Changing a nanobody against a DUF6894 family protein

The target is a DUF6894 family protein from Mesorhizobium, possibly a single domain of it: MAHGTTSSPPNLGLESLTDSRNNMPRYFLDLYNGDGLTVDREGQVFDTRERLRREAIRILPDIVRDEILEGDRTAITVKVRDENGRQVFEASLVVSSGWCD

The starting binder is a nanobody of 114 residues: QVQLVESGGGLVQAGGSLRLSCAASGSIGFPSKMGWYRQAPGKQRELVAAIKITGKTDYADSVKGRFTLSRDNAKNTVYLQMNSLKPEDTAVYYCNVRYGGDYWGQGTQVTVSS

Folding the sequences together gives this model.
Amino acid sequence: MAHGTTSSPPNLGLESLTDSRNNMPRYFLDLYNGDGLTVDREGQVFDTRERLRREAIRILPDIVRDEILEGDRTAITVKVRDENGRQVFEASLVVSSGWCD
Amino acid sequence: QVQLVESGGGLVQAGGSLRLSCAASGSIGFPSKMGWYRQAPGKQRELVAAIKITGKTDYADSVKGRFTLSRDNAKNTVYLQMNSLKPEDTAVYYCNVRYGGDYWGQGTQVTVSS
């Protein structure tokens, strides 16, 4: 038999102030760009999967725009982790180019 | 909505130092770039220092070796340490965050007297 509640929440009977079911989940965006991995240590809170998806995808064009395409291939991948470290979403943007001779 | 607040500007004698701070508040998602620009009267706004989400940094040639950009991710704050200030560094300094589009702070005046 397991006790179902943590004992630390504030005294208001609103266990929801510390209850994960009442708080919006936090997600972490890790970035892979061919040169390495950038780990998101702070994360952001999202109330829906669709808002999370849009935000994860939105950053890819911003990165490509800032990186100036300097080779034949640019590949940027975002991997989204939840608070337990589990990957829950992935998106990539790839630009490939070459002369057609 | 992202709000940016700069602080740390002011009047300083040539050779002196200032540290600018920019705190981001509100719903700040995953910005692709954060940094500082400056604009002197009658001139175009120019990049001073920026750091990209990839970790790459960029400094204007005129400030290399004198200015250092740093970031405190826990506080959503970027800093610009400005050493060996010169009168030509006099400008309004703007914090910039790229998040879909560009967001700008209100600007903080830096005046370097000779």

Numbering runs sequentially along each chain, without an antibody scheme. In CDR1, the binder's Phe30 lies against target Leu29, Gln44, Phe46 and Glu55, and Ser32 meets target Asp62. In CDR2, Ile53 rests on a hydrophobic patch. CDR3 follows a charged helical surface, with Tyr99 against target Glu55 and Arg58, Gly100 at Asp62, and Arg98 at Arg65 and Asp66.

All structures and binding changes here are computed by a model, not measured. Each mutant is built on, and compared with, the best design so far, called the reference.

1. Ile53 to Tyr changes the CDR2 residue resting on target Leu31, Ile59 and Ile63. The mutant ranks higher and becomes the reference. Tyrosine keeps the Leu31 and Ile59 contacts, reaches target Leu29 and hydrogen bonds to its backbone. A ring with a polar tip probably suits this spot by both covering hydrophobic side chains and satisfying an exposed backbone group.

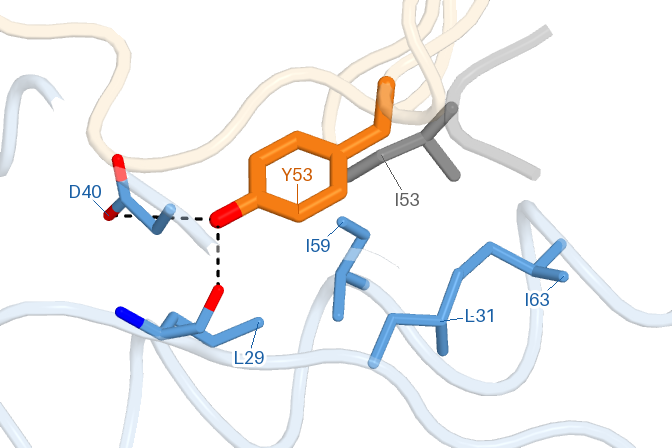
Ile53 to Tyr, with the old side chain gray, the new one orange, and target residues including Leu29, Leu31 and Ile59 blue. Each close-up shows one of several predicted models, with close polar atoms joined by dashes; only those that persist from model to model count as bonds in the text.

2. Pro31 to Ile alters a CDR1 residue that only grazes target Ile59. Predicted affinity is higher, and the change is kept. Isoleucine makes the same faint contact, while binder Lys33 and Lys56 now reach target Asp66 and Asp35, respectively. The benefit may be indirect, through the shape of the loop.

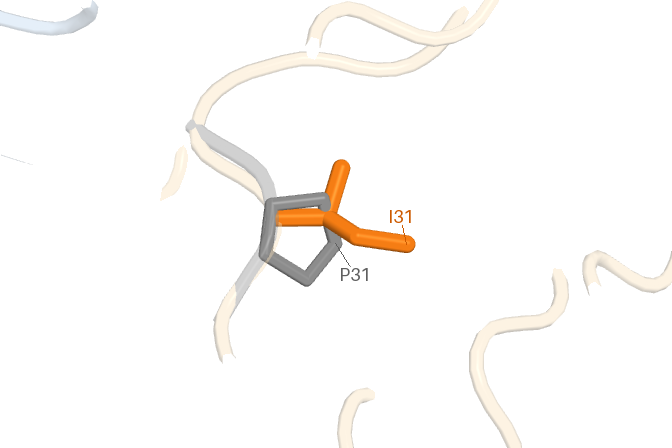
Pro31 to Ile, with no target residue near enough to draw.

3. Lys52 to Asp reverses a CDR2 charge in faint contact with target Asp66. The mutant underperforms in silico. Aspartate finds no steady partner, and the binder shifts, drawing its Phe30 away from target Leu29, Gln44 and Phe46. Repulsion from Asp66 is a plausible cause.

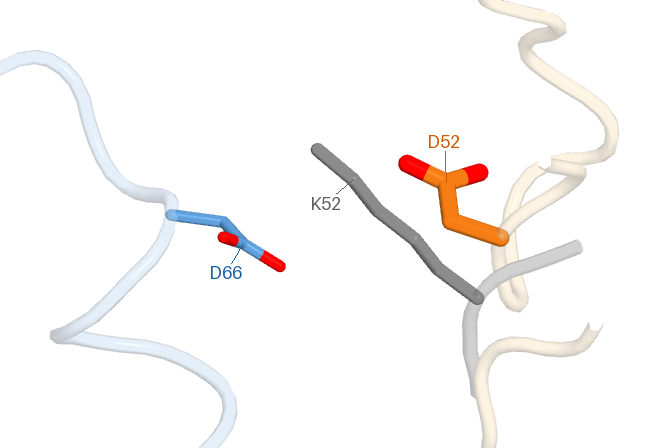
Lys52 to Asp beside target Asp66.

4. Gly29 to Ile adds a side chain in CDR1 where the backbone hydrogen bonds to target Gln44 and Glu55. The change is predicted to be deleterious. Isoleucine lies against target Phe46 and Glu55, but the pose moves and binder Phe30 leaves its pocket. A side chain this large may compete with its neighbor for room.

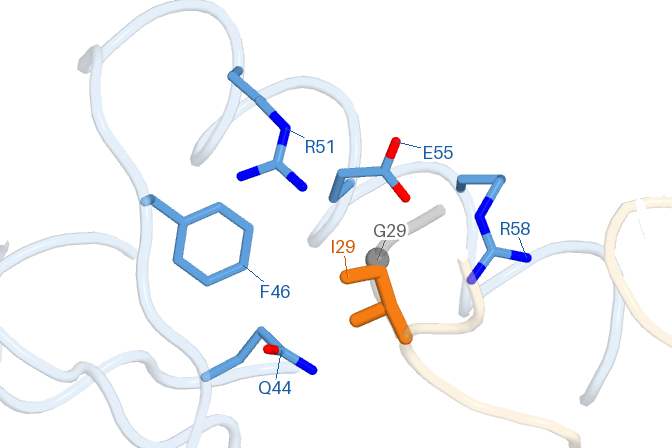
Gly29 to Ile near target Gln44, Phe46 and Glu55.

5. Thr57 to Ile and Asp58 to Asn change two CDR2 residues with no steady hold on the target. The pair is superior by the score, and both enter the reference. Neither new residue gains a lasting partner, and binder Lys56 loses its salt bridge to target Asp35, so the contacts do not explain the gain.

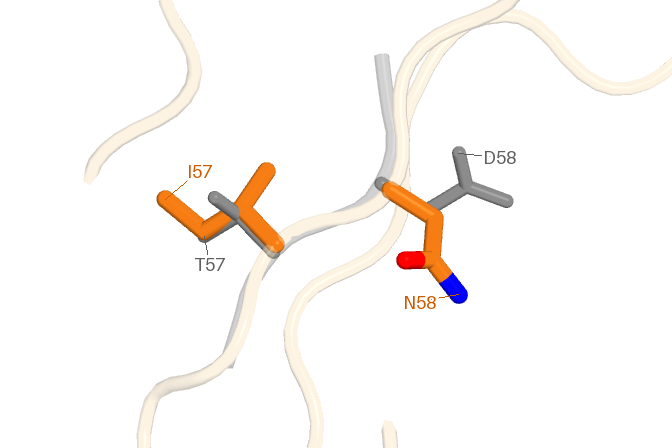
Thr57 to Ile and Asp58 to Asn, with no target residue close enough to show.

6. Tyr53 to Ile comes with Gly100 to Arg. The tyrosine covers target Leu29, Leu31, Thr38 and Ile59, and the glycine's backbone bonds to Asp62. Predicted affinity is far lower. Isoleucine reaches only target Ile63, while arginine forms a salt bridge with target Glu55 but sits close to the like-charged Arg58. Losing the ring probably hurts, as the first mutant suggests, though the arginine's share is unknown.

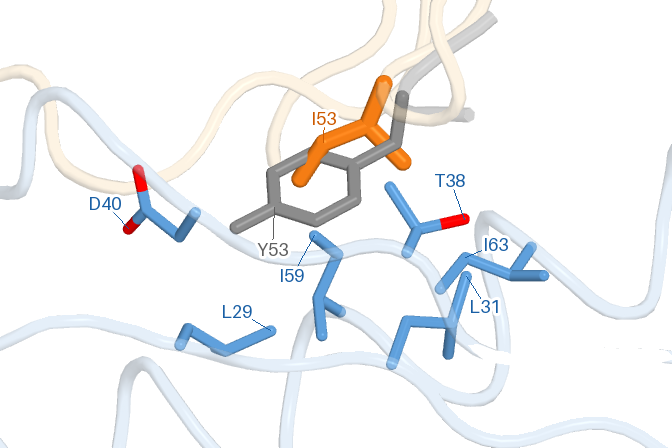
Tyr53 to Ile among target Leu29, Leu31, Ile59 and Ile63.

7. Tyr53 to His, at the hydrophobic patch, is paired with Gly101 to Ser, where CDR3 brushes target Asp62 and Arg65. The mutant ranks far lower. Histidine touches target Leu31, Thr38 and Ile63 but misses Leu29, and the shifted pose dislodges binder Phe30. Serine barely reaches the target, so the shorter ring is the likelier cause, although it is not isolated.

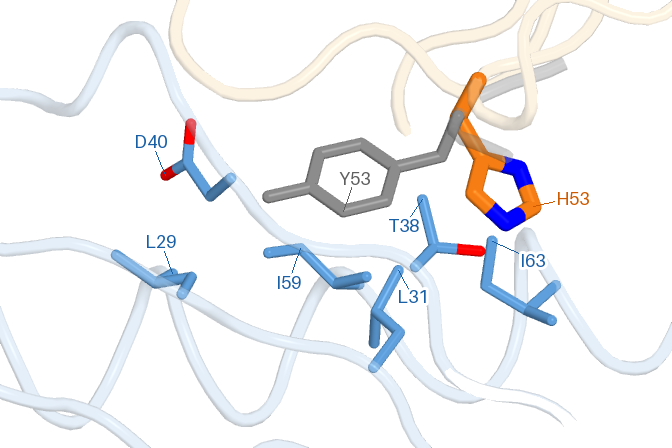
Tyr53 to His near target Leu29, Leu31 and Thr38.

8. Asn58 to Asp restores the original residue at a position with no steady target contact. The change is predicted to be neutral, and the reference keeps Asn58. Aspartate also stays clear of the target. This points to Ile57 as the source of the fifth mutant's gain.

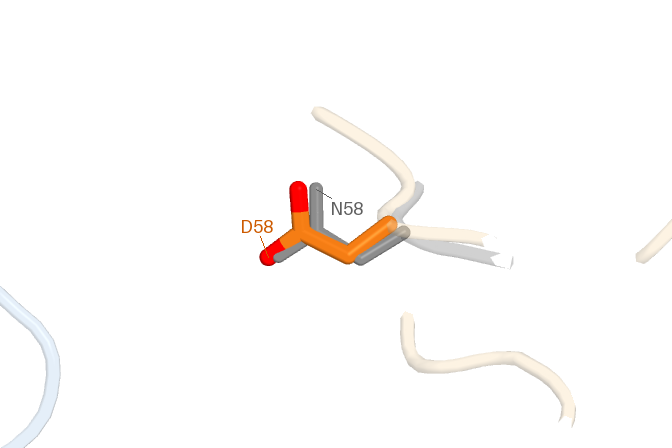
Asn58 to Asp, with no target residue within drawing distance.

9. Ser32 to Ala and Lys52 to Arg change residues that rest on target Ile59 and Asp62 and graze Asp66, respectively. The mutant is far inferior by the score. Arginine hydrogen bonds to the backbone of Asp66, but alanine keeps no steady contact, and binder Phe30 slips off target Gln44 and Phe46 as the pose moves. Either change could be responsible.

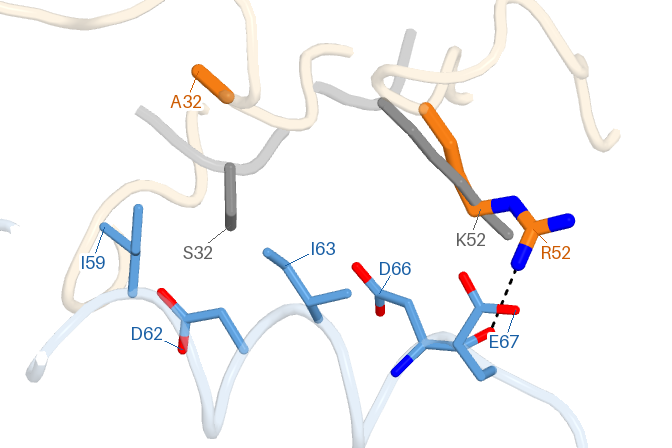
Ser32 to Ala and Lys52 to Arg by target Ile59, Asp62 and Asp66.

10. Gly101 to Arg puts a long, charged side chain where CDR3 lightly touches target Asp62 and Arg65. Predicted affinity is about the same, and the reference stands. Arginine has no lasting partner, which suggests a tolerant position at the interface's edge.

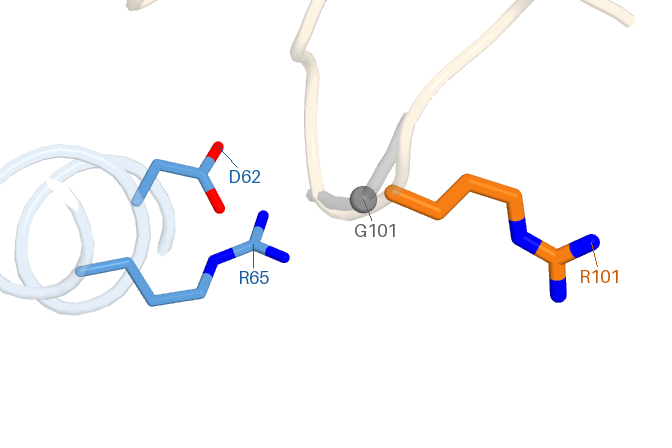
Gly101 to Arg near target Asp62 and Arg65.

11. Gly29 to Val is combined with Arg98 to Asn. The glycine now only skims target Gln44, Phe46 and Glu55, while the arginine lies against Asp62 and Arg65 and forms a salt bridge with Asp66. The mutant ranks about level and is not kept. Valine settles against all three of glycine's neighbors without shifting the pose, whereas asparagine loses the salt bridge. A gain and a loss may be cancelling.

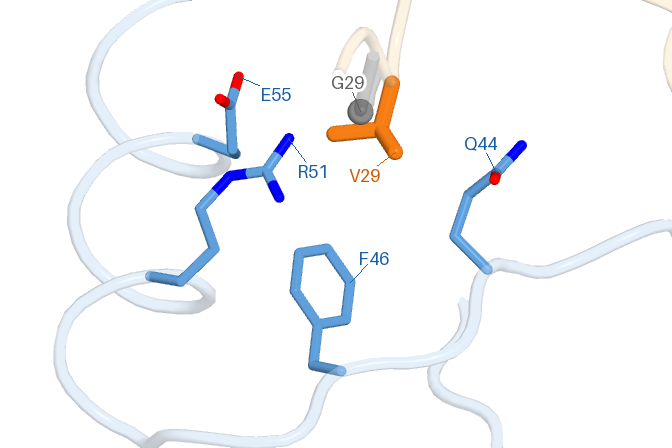
Gly29 to Val beside target Gln44, Phe46 and Glu55.

12. Phe30 to Lys replaces the ring held by target Leu29, Gln44, Phe46 and Glu55. The mutant ranks lower. Lysine turns to a salt bridge with target Asp40 and a hydrogen bond to the backbone of Gly43. These polar links apparently cannot make up for the ring's packing.

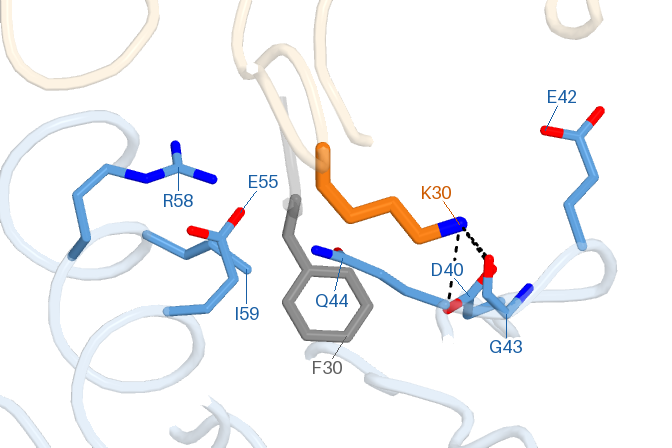
Phe30 to Lys near target Asp40, Gly43 and Gln44.

13. Tyr53 to Asp and Thr54 to Asp change the ring on the hydrophobic patch and a neighbor that brushes target Leu31, Asn33 and Thr38. The pair is predicted to be strongly deleterious. Asp53 only hydrogen bonds to target Thr38, Asp54 hardly touches, and the binder shifts. Carboxylates are costly to bury against hydrophobic residues, which likely matters here.

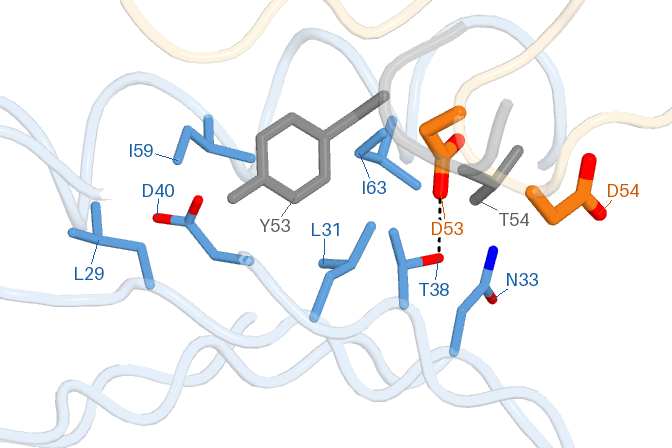
Tyr53 to Asp and Thr54 to Asp near target Leu31, Asn33 and Thr38.

14. Phe30 to Asp puts a short acid in place of the ring beside target Leu29 and Phe46. Predicted affinity is far lower. No reliable pose emerges, so new contacts cannot be read. Lost packing and repulsion from acids such as target Glu55 are plausible reasons.

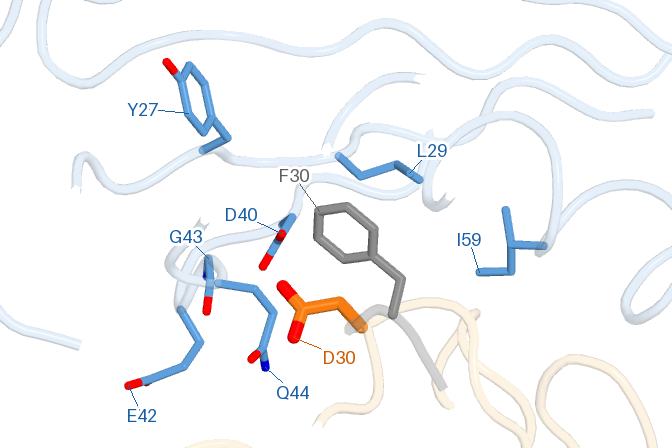
Phe30 to Asp, laid onto the reference pose, near target Leu29, Asp40 and Gln44.

15. Ile31 to Asn makes a polar residue of one that just reaches target Ile59. The mutant underperforms badly in silico. Asparagine presses on target Leu31 and Ile59, but the binder moves and its Phe30 ends up at target Thr38, Val39 and Asp40. Position 31 may matter mainly for how it presents its neighbor.

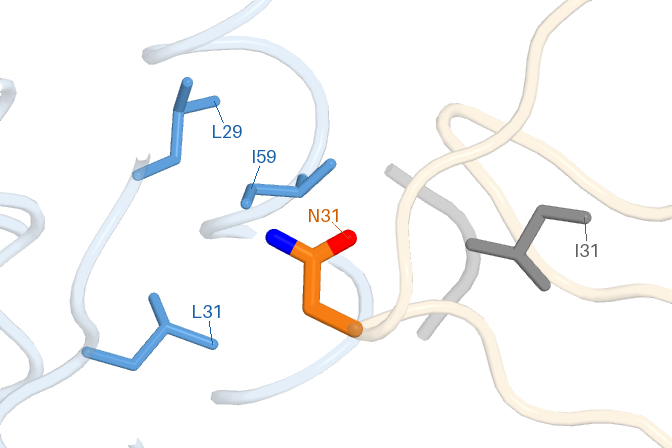
Ile31 to Asn near target Leu29, Leu31 and Ile59, with the old binder laid onto the new pose.

16. Phe30 to Ile swaps the ring in the target's Leu29 and Phe46 pocket for a branched hydrophobic side chain. The mutant ranks far lower. Isoleucine lands on target Asp40 and Glu42 in a shifted pose, and binder Tyr53 loses its bond to the target backbone. Hydrophobicity alone seems insufficient without the ring's size and flatness.

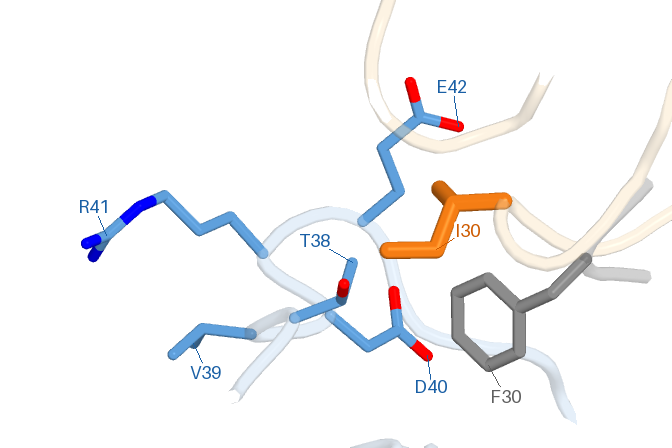
Phe30 to Ile near target Asp40 and Glu42, with the old binder overlaid on the new pose.

17. Arg98 to Asn, now alone, changes the salt bridge partner of target Asp66. Predicted affinity is lower. Asparagine hydrogen bonds to target Arg65, but the Asp66 bridge disappears, as does that between binder Asp102 and Arg65, probably explaining the drop. By inference, Val29 offsets this loss in the eleventh mutant.

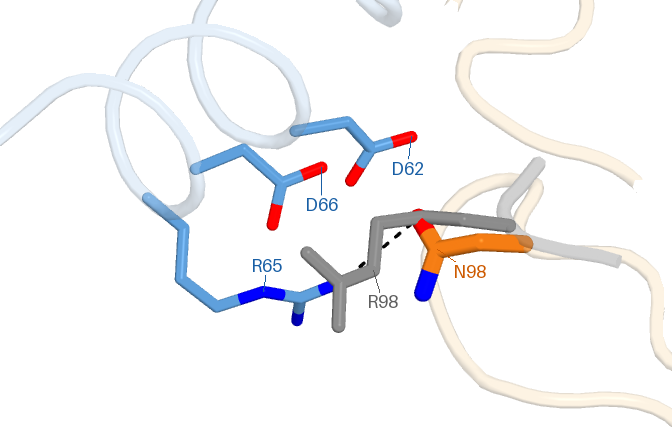
Arg98 to Asn beside target Asp62, Arg65 and Asp66.

18. Lys52 to Arg, at the fringe of target Asp66, accompanies Tyr53 to Leu on the hydrophobic patch. The mutant is far inferior by the score. Arginine leans on Asp66, while leucine only skims the patch and cannot hydrogen bond to the backbone of target Leu29. The missing ring is a likely cause, but arginine may contribute.

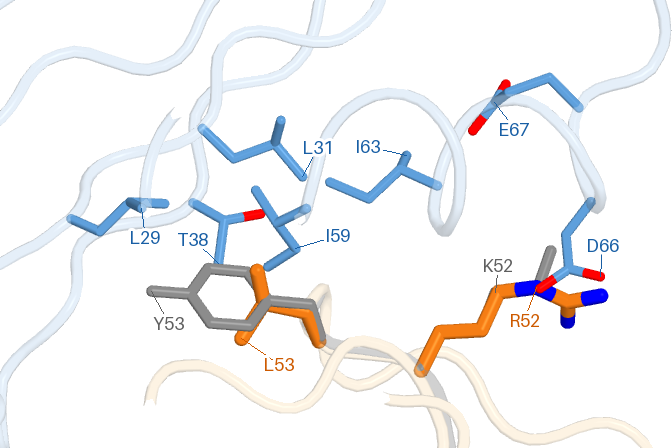
Lys52 to Arg and Tyr53 to Leu near target Leu29, Leu31, Ile59 and Asp66.

19. Tyr53 to Leu, on the same patch, is joined by Gly101 to Arg, near target Asp62 and Arg65. The pair is predicted to be strongly deleterious. Both new side chains make only faint contact. Since Arg101 alone is neutral, the loss points to leucine, which lacks tyrosine's reach and hydroxyl.

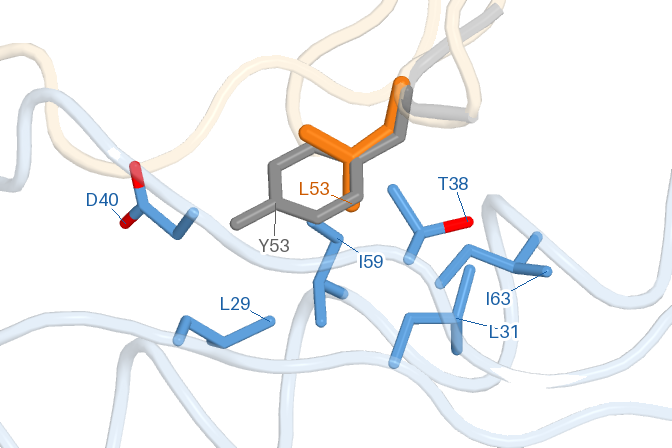
Tyr53 to Leu among target Leu29, Leu31, Thr38 and Ile59.

The best design is the fifth mutant, carrying Ile31, Tyr53, Ile57 and Asn58: QVQLVESGGGLVQAGGSLRLSCAASGSIGFISKMGWYRQAPGKQRELVAAIKYTGKINYADSVKGRFTLSRDNAKNTVYLQMNSLKPEDTAVYYCNVRYGGDYWGQGTQVTVSS

It ranks far above the start, and its predicted interface is moderately confident.

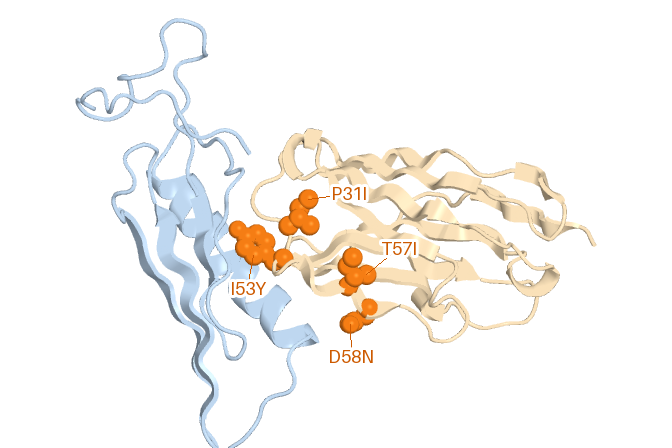
The final complex, with the target pale blue, the binder pale orange, and side chains that differ from the start as orange spheres.

The predictions favor two aromatic anchors on the binder. Phe30 fills the pocket of target Leu29, Gln44, Phe46 and Glu55. Tyr53 covers target Leu29, Leu31, Thr38 and Ile59 and hydrogen bonds to the backbone of Leu29.

Along the target's helical face, they favor paired charges: binder Arg98 and Lys33 with target Asp66, and binder Asp102 with target Arg65. Binder Ser32 and Gly100 meet target Asp62, and Tyr99 bonds to target Glu55 and Arg58, though none of these three is tested alone. Isoleucine is preferred at binder position 31 and probably 57, despite little direct contact, while 58 and 101 tolerate the single changes tried.

The predictions argue against replacing either aromatic anchor with a smaller or charged residue, removing the charge at binder position 98, or introducing Asp52, Ile29 or Asn31, each of which moves Phe30 out of its pocket.